# Fitting a nanobody to a bacterial HMA domain

The site on this bacterial HMA domain-containing protein posed a problem of mixed chemistry. A largely helical surface presented a methionine and small nonpolar residues next to an arginine and a run of acidic side chains. A binder had to cover the greasy part while accommodating charges of both signs.

Target sequence: MMVKKTFVISDMHCANCVMRLEGLEDDLPGIRYIQGSYHRQTLEVEFDETQLSEEQLRAAIARLGYTAQT

Starting binder, a 123-residue nanobody: QVQLVESGGGLVQAGGSLRLSCAASGSDLSDYLAGWYRQAPGKERELVAAILSSGRTKYADSVKGRFTISRDNAKNTVYLQMNSLKPEDTAVYYCNFNDPRVPISLLSEYQYWGKGTPVTVSS

Folding the sequences together gives this model.
């Protein structure tokens, strides 16, 4: 079951930050696509909830040192 | 001991092309985020282009359509093809490899910088 979620990440301020977060596609299962915008400070993720939960995704974002708002 | 060796810089006329190379030795960095940064006199260092191990790329708006980043993981090397060069592209260009999986607070300990290669674009 594919879910699309947009995370607000107010501490994502640069292209390098976006690239690091988009790199989660390589580390986590079930991500169909992922795209960040440091201008909008958003990370859009489409993922298979049978392979990856929103909680796991938020934990991965936090592990990289960023804060995803609700 | 990880070492990054940049090459391919120099003096070129506006509208010309250069190809920068950065070869990493001493460790396998094929799963690292690789990139090119530049710093002009009196300005802050800025990202020019970056490439993930998966091949995903990102470019500064000022270079989109003119510059192309690529990598050869077998050679542990990242490249920057610079076409349609402008005087505004004049800067020292630095390559960077960093581990995209470490927390941002630890990034300084898991990244490597080249010494820089000067590029001068004359009008």
């Amino acid at each position: 079951m594919m879910v699309k979620k947009t995370f607000v990440i107010s501490d994502m301020h640069c292209a390098n930050c976006v690239m690091r977060l988009e790199g989660l596609e390589d580390d986590l299962p079930g991500i169909r696509y992922i795209q960040g915008s440091y201008h909008r400070q958003t990370l859009e993720v489409e993922f298979d909830e049978t392979q990856l939960s929103e909680e796991q995704l938020r934990a991965a974002i936090a592990r990289l040192g960023y804060t995803a708002q609700t | 001991q990880v070492q990054l060796v940049e090459s391919g810089g120099g003096l070129v006329q506006a509208g010309g092309s250069l190809r920068l190379s950065c070869a990493a030795s001493g460790s396998d960095l094929s799963d690292y985020l690789a990139g090119w940064y530049r710093q002009a006199p009196g300005k802050e260092r800025e990202l020019v282009a970056a490439i993930l191990s998966s091949g995903r790329t990102k470019y500064a708006d000022s270079v989109k359509g003119r510059f192309t980043i690529s990598r050869d993981n077998a050679k542990n090397t990242v490249y920057l093809q610079m076409n349609s060069l402008k005087p505004e592209d004049t800067a020292v260009y630095y390559c960077n490899f960093n581990d995209p999986r470490v927390p941002i607070s630890l990034l300084s300990e898991y990244q490597y910088w080249g010494k820089g290669t000067p590029v001068t674009v004359s009008s």

All structures and binding outcomes here came from computational prediction, and none was measured in an experiment. Residues are numbered sequentially along each chain, not by an antibody scheme.

In the starting model, the binder's CDR1 and CDR2 gathered around target Met19, CDR2 also met target Glu22, Glu25 and Asp26, and CDR3 ran past target Arg20 to Leu64 and Gly65. Each mutant was built on and compared with the reference, the best design up to that point. Substitutions always refer to the binder.

## R101K

Arg101, in CDR3, rested against target Asp27. With R101K, the binder was predicted to hold the target about as firmly as before. Lysine kept that contact and formed a salt bridge to Asp27, while binder Ile104 picked up target Tyr66. Either long, positive side chain apparently suited this acidic neighbour, and the reference kept its arginine.

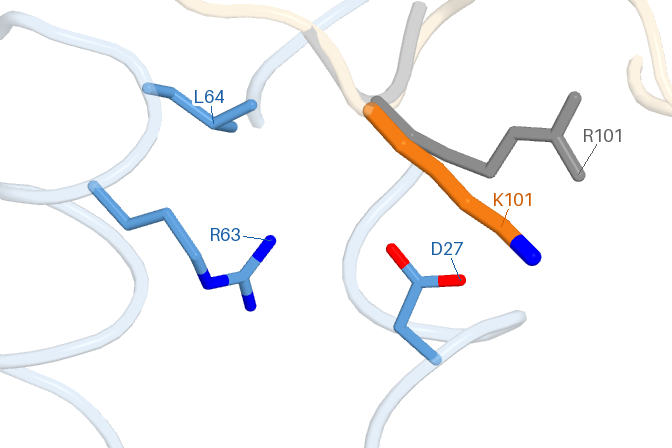
R101K near Asp27, Arg63 and Leu64, with the old side chain in gray, the new one in orange and target residues in blue. Only one of the repeated predictions is pictured each time, with dashes for its possible hydrogen bonds; a bond that most other predictions lack is treated as absent in the text.

## N98W

Asn98, in CDR3, only grazed target Asn16 and Arg20. Under N98W, the modelled interface became much weaker. The binder could no longer be placed reliably on the target. A bulky indole was probably hard to accommodate beside these two polar side chains.

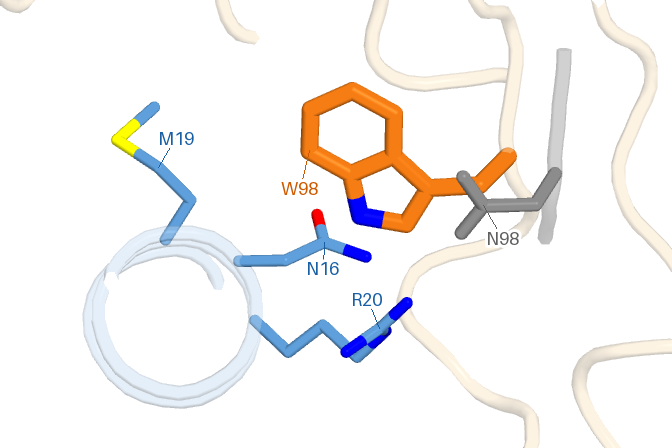
N98W with target Asn16, Met19 and Arg20.

## A50V, S53T and L107G

In CDR2, Ala50 lay against target Met19 and Ser53 brushed target Asp26; in CDR3, Leu107 lightly touched target Asn16 and Arg20. With A50V, S53T and L107G in place, the binder appeared in the prediction to fall far short of the reference. No dependable binding mode emerged. Branching close to the CDR2 backbone or a floppier CDR3 might have been responsible, but the three effects could not be separated.

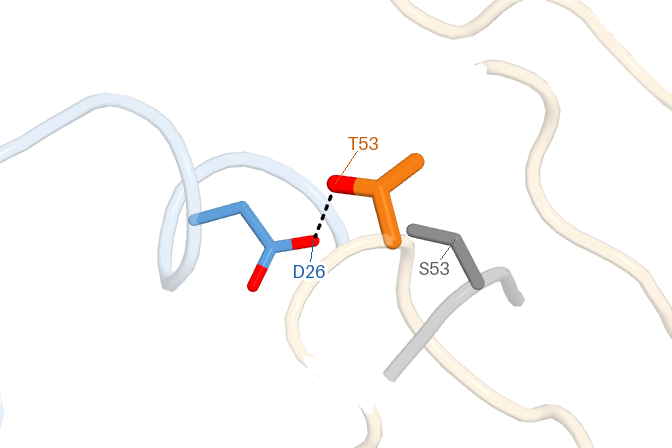
S53T beside target Asp26.

## P100V

Pro100, in CDR3, made only glancing contact with target Arg20 and Leu64. The P100V mutant was predicted to be less able to bind, and its position on the target was uncertain. Since proline touched so little, its value may have lain in restricting the shape of the loop.

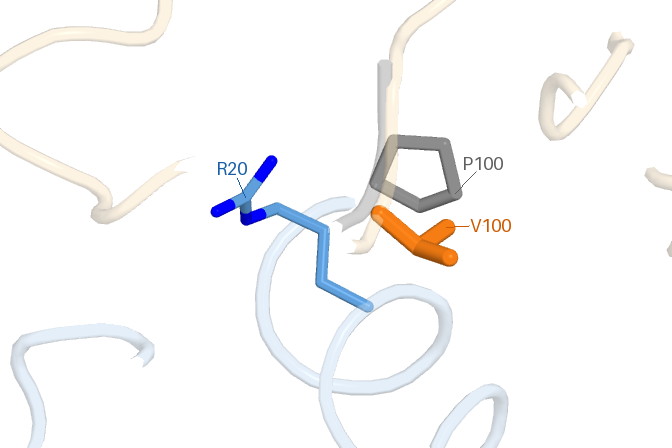
P100V beside target Arg20.

## K58W

Lys58, in CDR2, lay across target Val18 and Met19 and formed a salt bridge with target Glu22. Where K58W was made, the predicted affinity climbed. Tryptophan gave up the salt bridge and settled against target Ala15 and Met19. A broad ring probably covered this nonpolar patch better than a flexible lysine, while binder Arg56 still offered Glu22 a positive partner. This mutant became the reference.

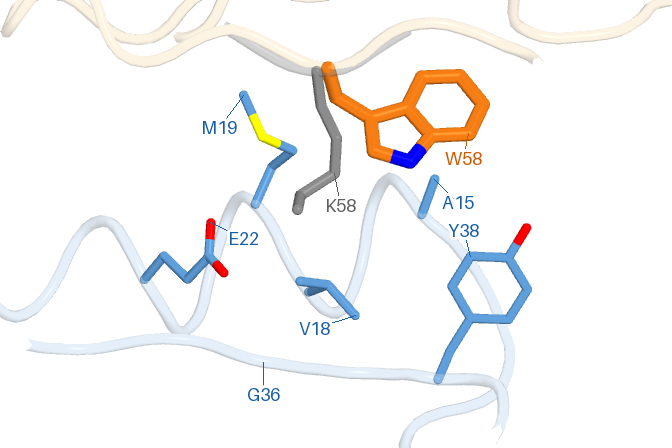
K58W with target Ala15, Val18, Met19, Glu22 and Tyr38.

## N98Q

In the new reference, Asn98 of CDR3 hydrogen-bonded to target Arg20. With N98Q, the binder was predicted to hold the target more firmly. Glutamine bonded to both Asn16 and Arg20 of the target, although binder Pro100 and Ile104 no longer leaned on Arg20. One extra methylene seems to have brought the amide within reach of a second partner without the bulk of tryptophan. N98Q was carried forward with K58W.

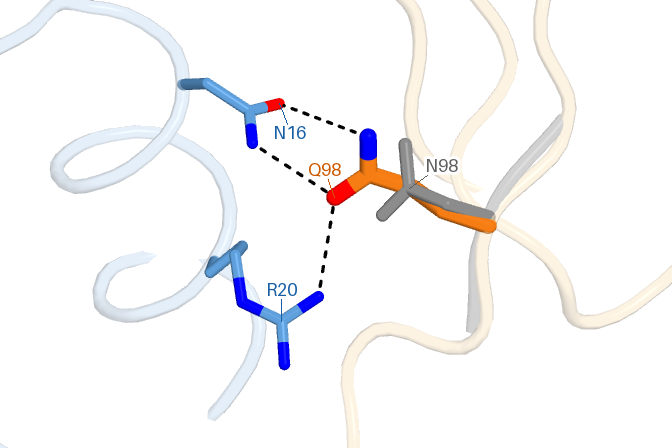
N98Q with target Asn16 and Arg20.

## S54N, P100A and V102L

Ser54, in CDR2, hydrogen-bonded to target Asp26. In CDR3, Pro100 skimmed target Arg20 and Leu64, and the backbone of Val102 bonded to Arg20. Under S54N, P100A and V102L, the computed interface became weaker. Both hydrogen bonds survived, Asn54 added contact with Asp26, and Ala100 and binder Ile104 met Arg20, while framework Leu47 lost target Ala15. These contacts did not explain the decline. Removing the proline again was a possible cause, though it was not isolated here.

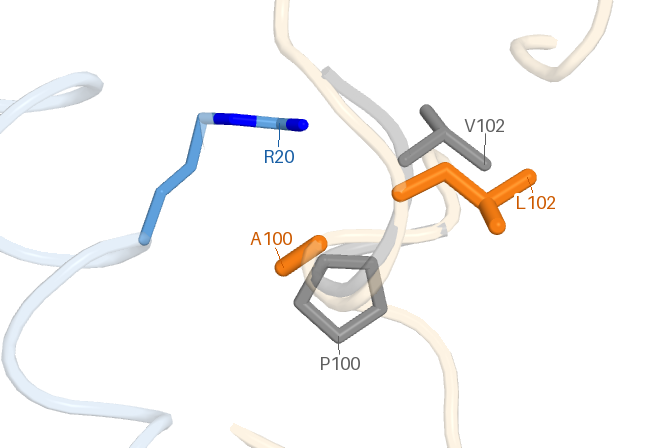
V102L and P100A around target Arg20.

## D99T, R101P and P103S

All three positions lay in CDR3: Asp99 bonded through its backbone to target Arg20, Arg101 touched target Asp27, and Pro103 sat at the fringe of target Arg20, Arg63 and Leu64. With D99T, R101P and P103S in place, the modelled binder underperformed the reference badly. It found no trustworthy position on the target. Adding one proline and removing another could have reshaped the stretch of backbone that engaged Arg20, although no single substitution could be blamed.

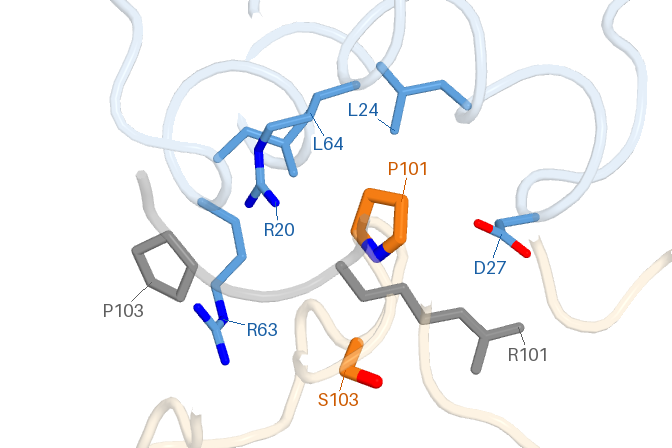
R101P and P103S with target Arg20, Asp27, Arg63 and Leu64.

## D99P

Asp99 of CDR3 met the target through a main-chain hydrogen bond to Arg20. The D99P mutant was expected to be less able to bind. Proline retained that bond, so the contacts gave no explanation. The aspartate may have helped organize the loop, or the ring may have strained it.

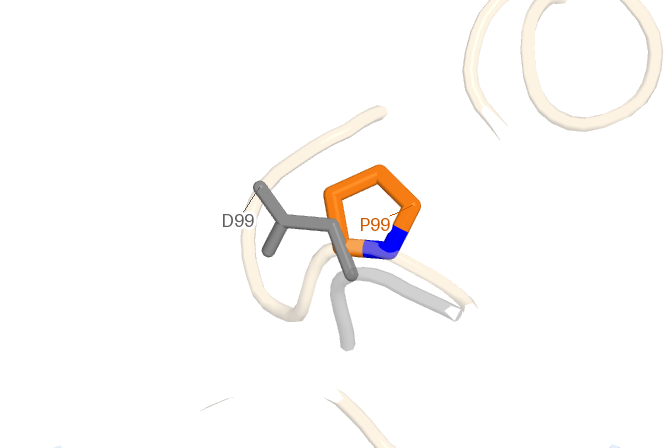
D99P, with no target residue close enough to be drawn.

## I51L, R56F and D99E

In CDR2, Ile51 scarcely reached target Met19, while Arg56 formed salt bridges with target Glu22 and Glu25 and a hydrogen bond to the backbone of target Ile34. Asp99 made its CDR3 backbone bond to target Arg20. Where I51L, R56F and D99E were made, the predicted affinity fell steeply. No reliable complex was obtained. Phenylalanine could supply none of arginine's polar interactions, which made it a natural suspect, but the other two substitutions may have contributed.

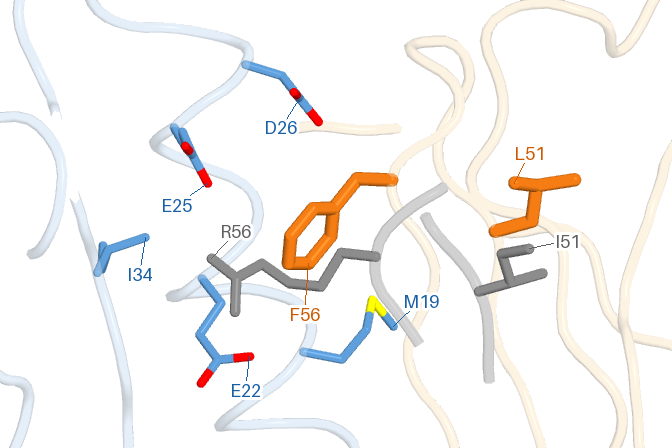
R56F and I51L with target Met19, Glu22, Glu25, Asp26 and Ile34.

## L52M, S54Y and W58E

Within CDR2, Leu52 covered target Met19 and Gly23, Ser54 bonded to target Asp26, and Trp58 lay over target Ala15 and Met19. With L52M, S54Y and W58E, the binder was predicted to hold the target far less firmly. Its placement was too uncertain to read contacts from. Glutamate plausibly suited neither the nonpolar patch nor the nearby target Glu22, though its effect was entangled with those of the other substitutions.

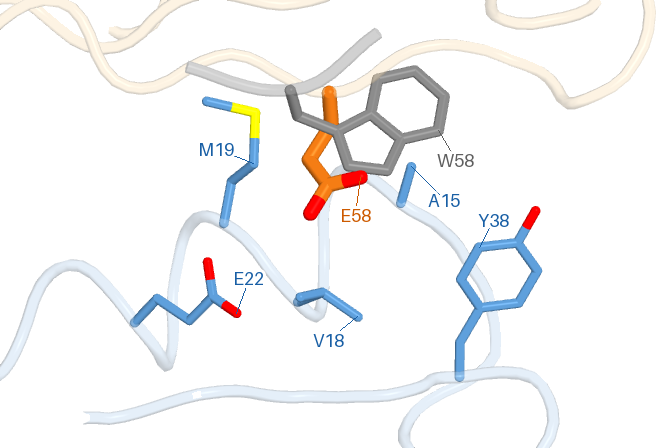
W58E with target Ala15, Val18, Met19, Glu22 and Tyr38.

## A50L, S53R and I104R

In CDR2, Ala50 touched target Met19 and Ser53 sat just within reach of target Asp26. Ile104, in CDR3, made a backbone-to-backbone hydrogen bond with target Leu64 and rested on target Gly65 and Tyr66. Under A50L, S53R and I104R, the modelled interface became stronger.

Leu50 reached target Asn16 as well as Met19. Arg53 lay along target Asp26, bonded to its backbone and formed a salt bridge with Asp27. Arg104 kept the isoleucine's contacts and added a salt bridge to target Asp11, with hydrogen bonds to the backbones of Asp11 and Gly65. Elsewhere, binder Arg56 gained target Met19 and Leu47 lost target Ala15. Fuller nonpolar coverage and better charge pairing were both plausible reasons, but the credit belonged to the set. All three entered the reference.

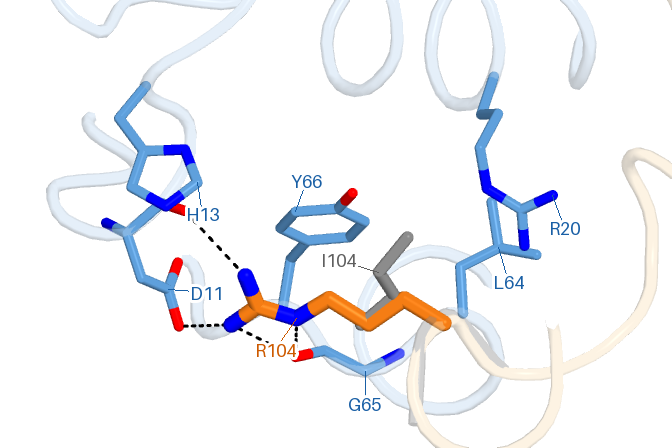
I104R with target Asp11, Leu64, Gly65 and Tyr66.

## R56Y

Arg56 of CDR2 now lay against target Met19 and Glu22, paired with Glu22 and Glu25, and bonded to the backbone of target Ile34. With R56Y in place, the binder appeared in the model to trail the reference by a wide margin. Tyrosine kept only the Met19 contact, and binder Arg53 also lost its hold on target Asp26. This single substitution suggested that the acidic pair needed a long, positive partner, which may also have steadied the rest of CDR2.

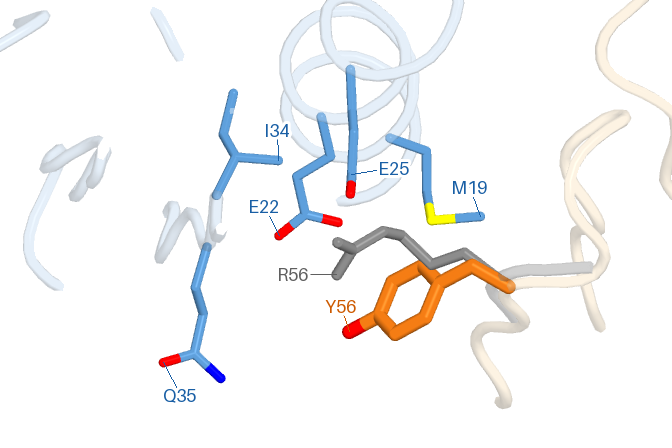
R56Y with target Met19, Glu22, Glu25 and Ile34.

## T57L, P100Q and L107F

Thr57, in CDR2, brushed target Met19. In CDR3, Pro100 was marginally in contact with target Arg20 and Leu64, and Leu107 leaned on Arg20. The mutant carrying T57L, P100Q and L107F was predicted to be much less able to bind. Leu57 and Phe107 made the same contacts as their predecessors, and Gln100 and binder Ser54 gained hydrogen bonds to target Asp26. However, binder Leu33 lost target Met19 and Leu52 lost target Gly23. The binder may have shifted, giving up nonpolar contact for which the new bonds could not compensate.

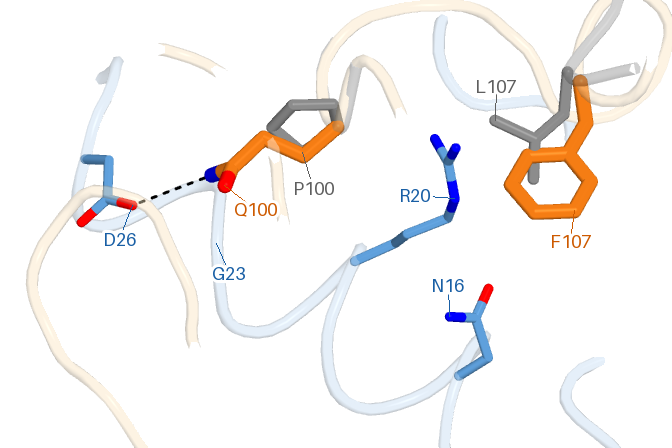
P100Q and L107F with target Asn16, Arg20, Gly23 and Asp26.

## W58Y

Trp58, in CDR2, covered target Ala15 and Met19. Where W58Y was made, the predicted affinity was essentially preserved. Tyrosine covered the same two residues, suggesting that an aromatic face mattered more than the particular ring. Tryptophan stayed in the reference.

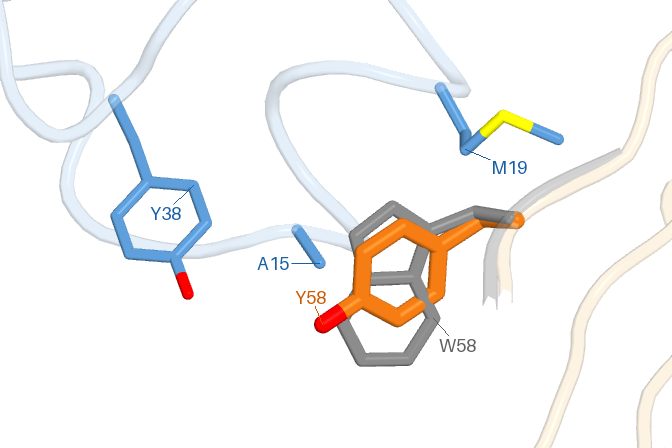
W58Y with target Ala15, Met19 and Tyr38.

## I51W

Ile51, in CDR2, had only a slight contact with target Met19. With I51W, the binder was predicted to hold the target much less firmly. Tryptophan made no consistent contact with the target, and Leu33 in CDR1 lost Met19. Position 51 usually faces into a nanobody's core, so the large ring may have displaced neighbouring residues that formed the binding surface.

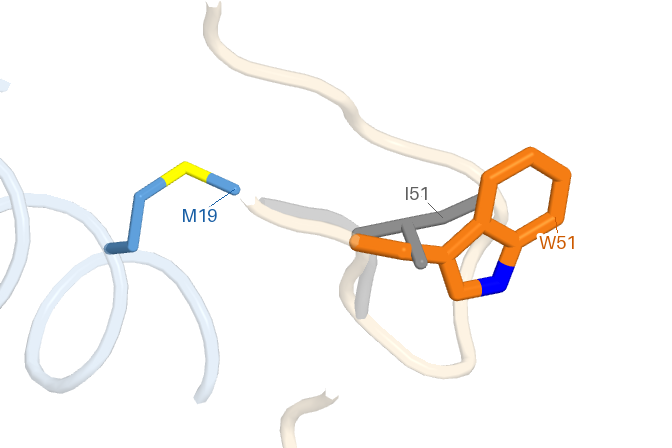
I51W near target Met19.

## R104Q

Arg104, in CDR3, formed a salt bridge with target Asp11, hydrogen-bonded to the backbones of Asp11, Leu64 and Gly65, and rested on Gly65 and Tyr66. Under R104Q, the computed interface became neither clearly stronger nor weaker. Glutamine lost Asp11 and Gly65 but kept the main-chain bond to Leu64 and lay against Tyr66, to which it also hydrogen-bonded. The salt bridge therefore looked dispensable, at least when another polar interaction replaced it. The reference kept Arg104.

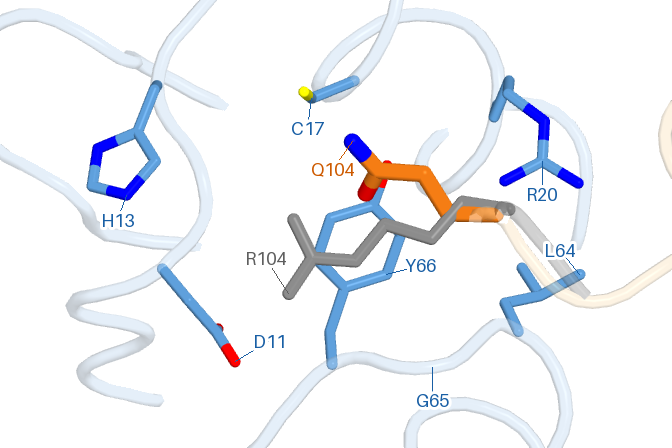
R104Q with target Asp11, Leu64, Gly65 and Tyr66.

## The final design

The best design carried A50L, S53R, W58 from the K58W substitution, N98Q and I104R. It was predicted to bind far better than the starting nanobody, and its interface was modelled with confidence.

Final sequence: QVQLVESGGGLVQAGGSLRLSCAASGSDLSDYLAGWYRQAPGKERELVALILRSGRTWYADSVKGRFTISRDNAKNTVYLQMNSLKPEDTAVYYCNFQDPRVPRSLLSEYQYWGKGTPVTVSS

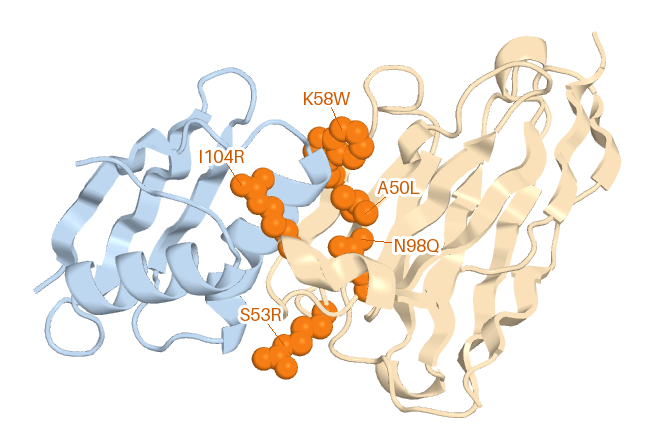
The final complex, with the target in pale blue, the binder in pale orange and the side chains that differ from the start as orange spheres.

## What this target wants from a binder

The predictions favored nonpolar cover around target Met19, supplied by binder Leu33, Leu50 and Leu52, with tryptophan or tyrosine at position 58 extending it to target Ala15. Along the acidic stretch they favored positive side chains, most clearly Arg56 against target Glu22 and Glu25. Arg53 paired with target Asp27, though it was never tested alone, and position 101 accepted arginine or lysine.

In CDR3, they favored glutamine at position 98, which in the final model bonded to target Asn16. The backbones of Asp99 and Val102 held target Arg20, with Leu107 alongside, and position 104 bonded main chain to main chain with target Leu64, whether it carried arginine or glutamine.

The predictions argued against tryptophan at binder positions 51 and 98, an aromatic in place of Arg56, and proline at 99. Every mutant that replaced Pro100 also fared worse, so even residues that scarcely touched the target deserved care when they could be shaping a binding loop.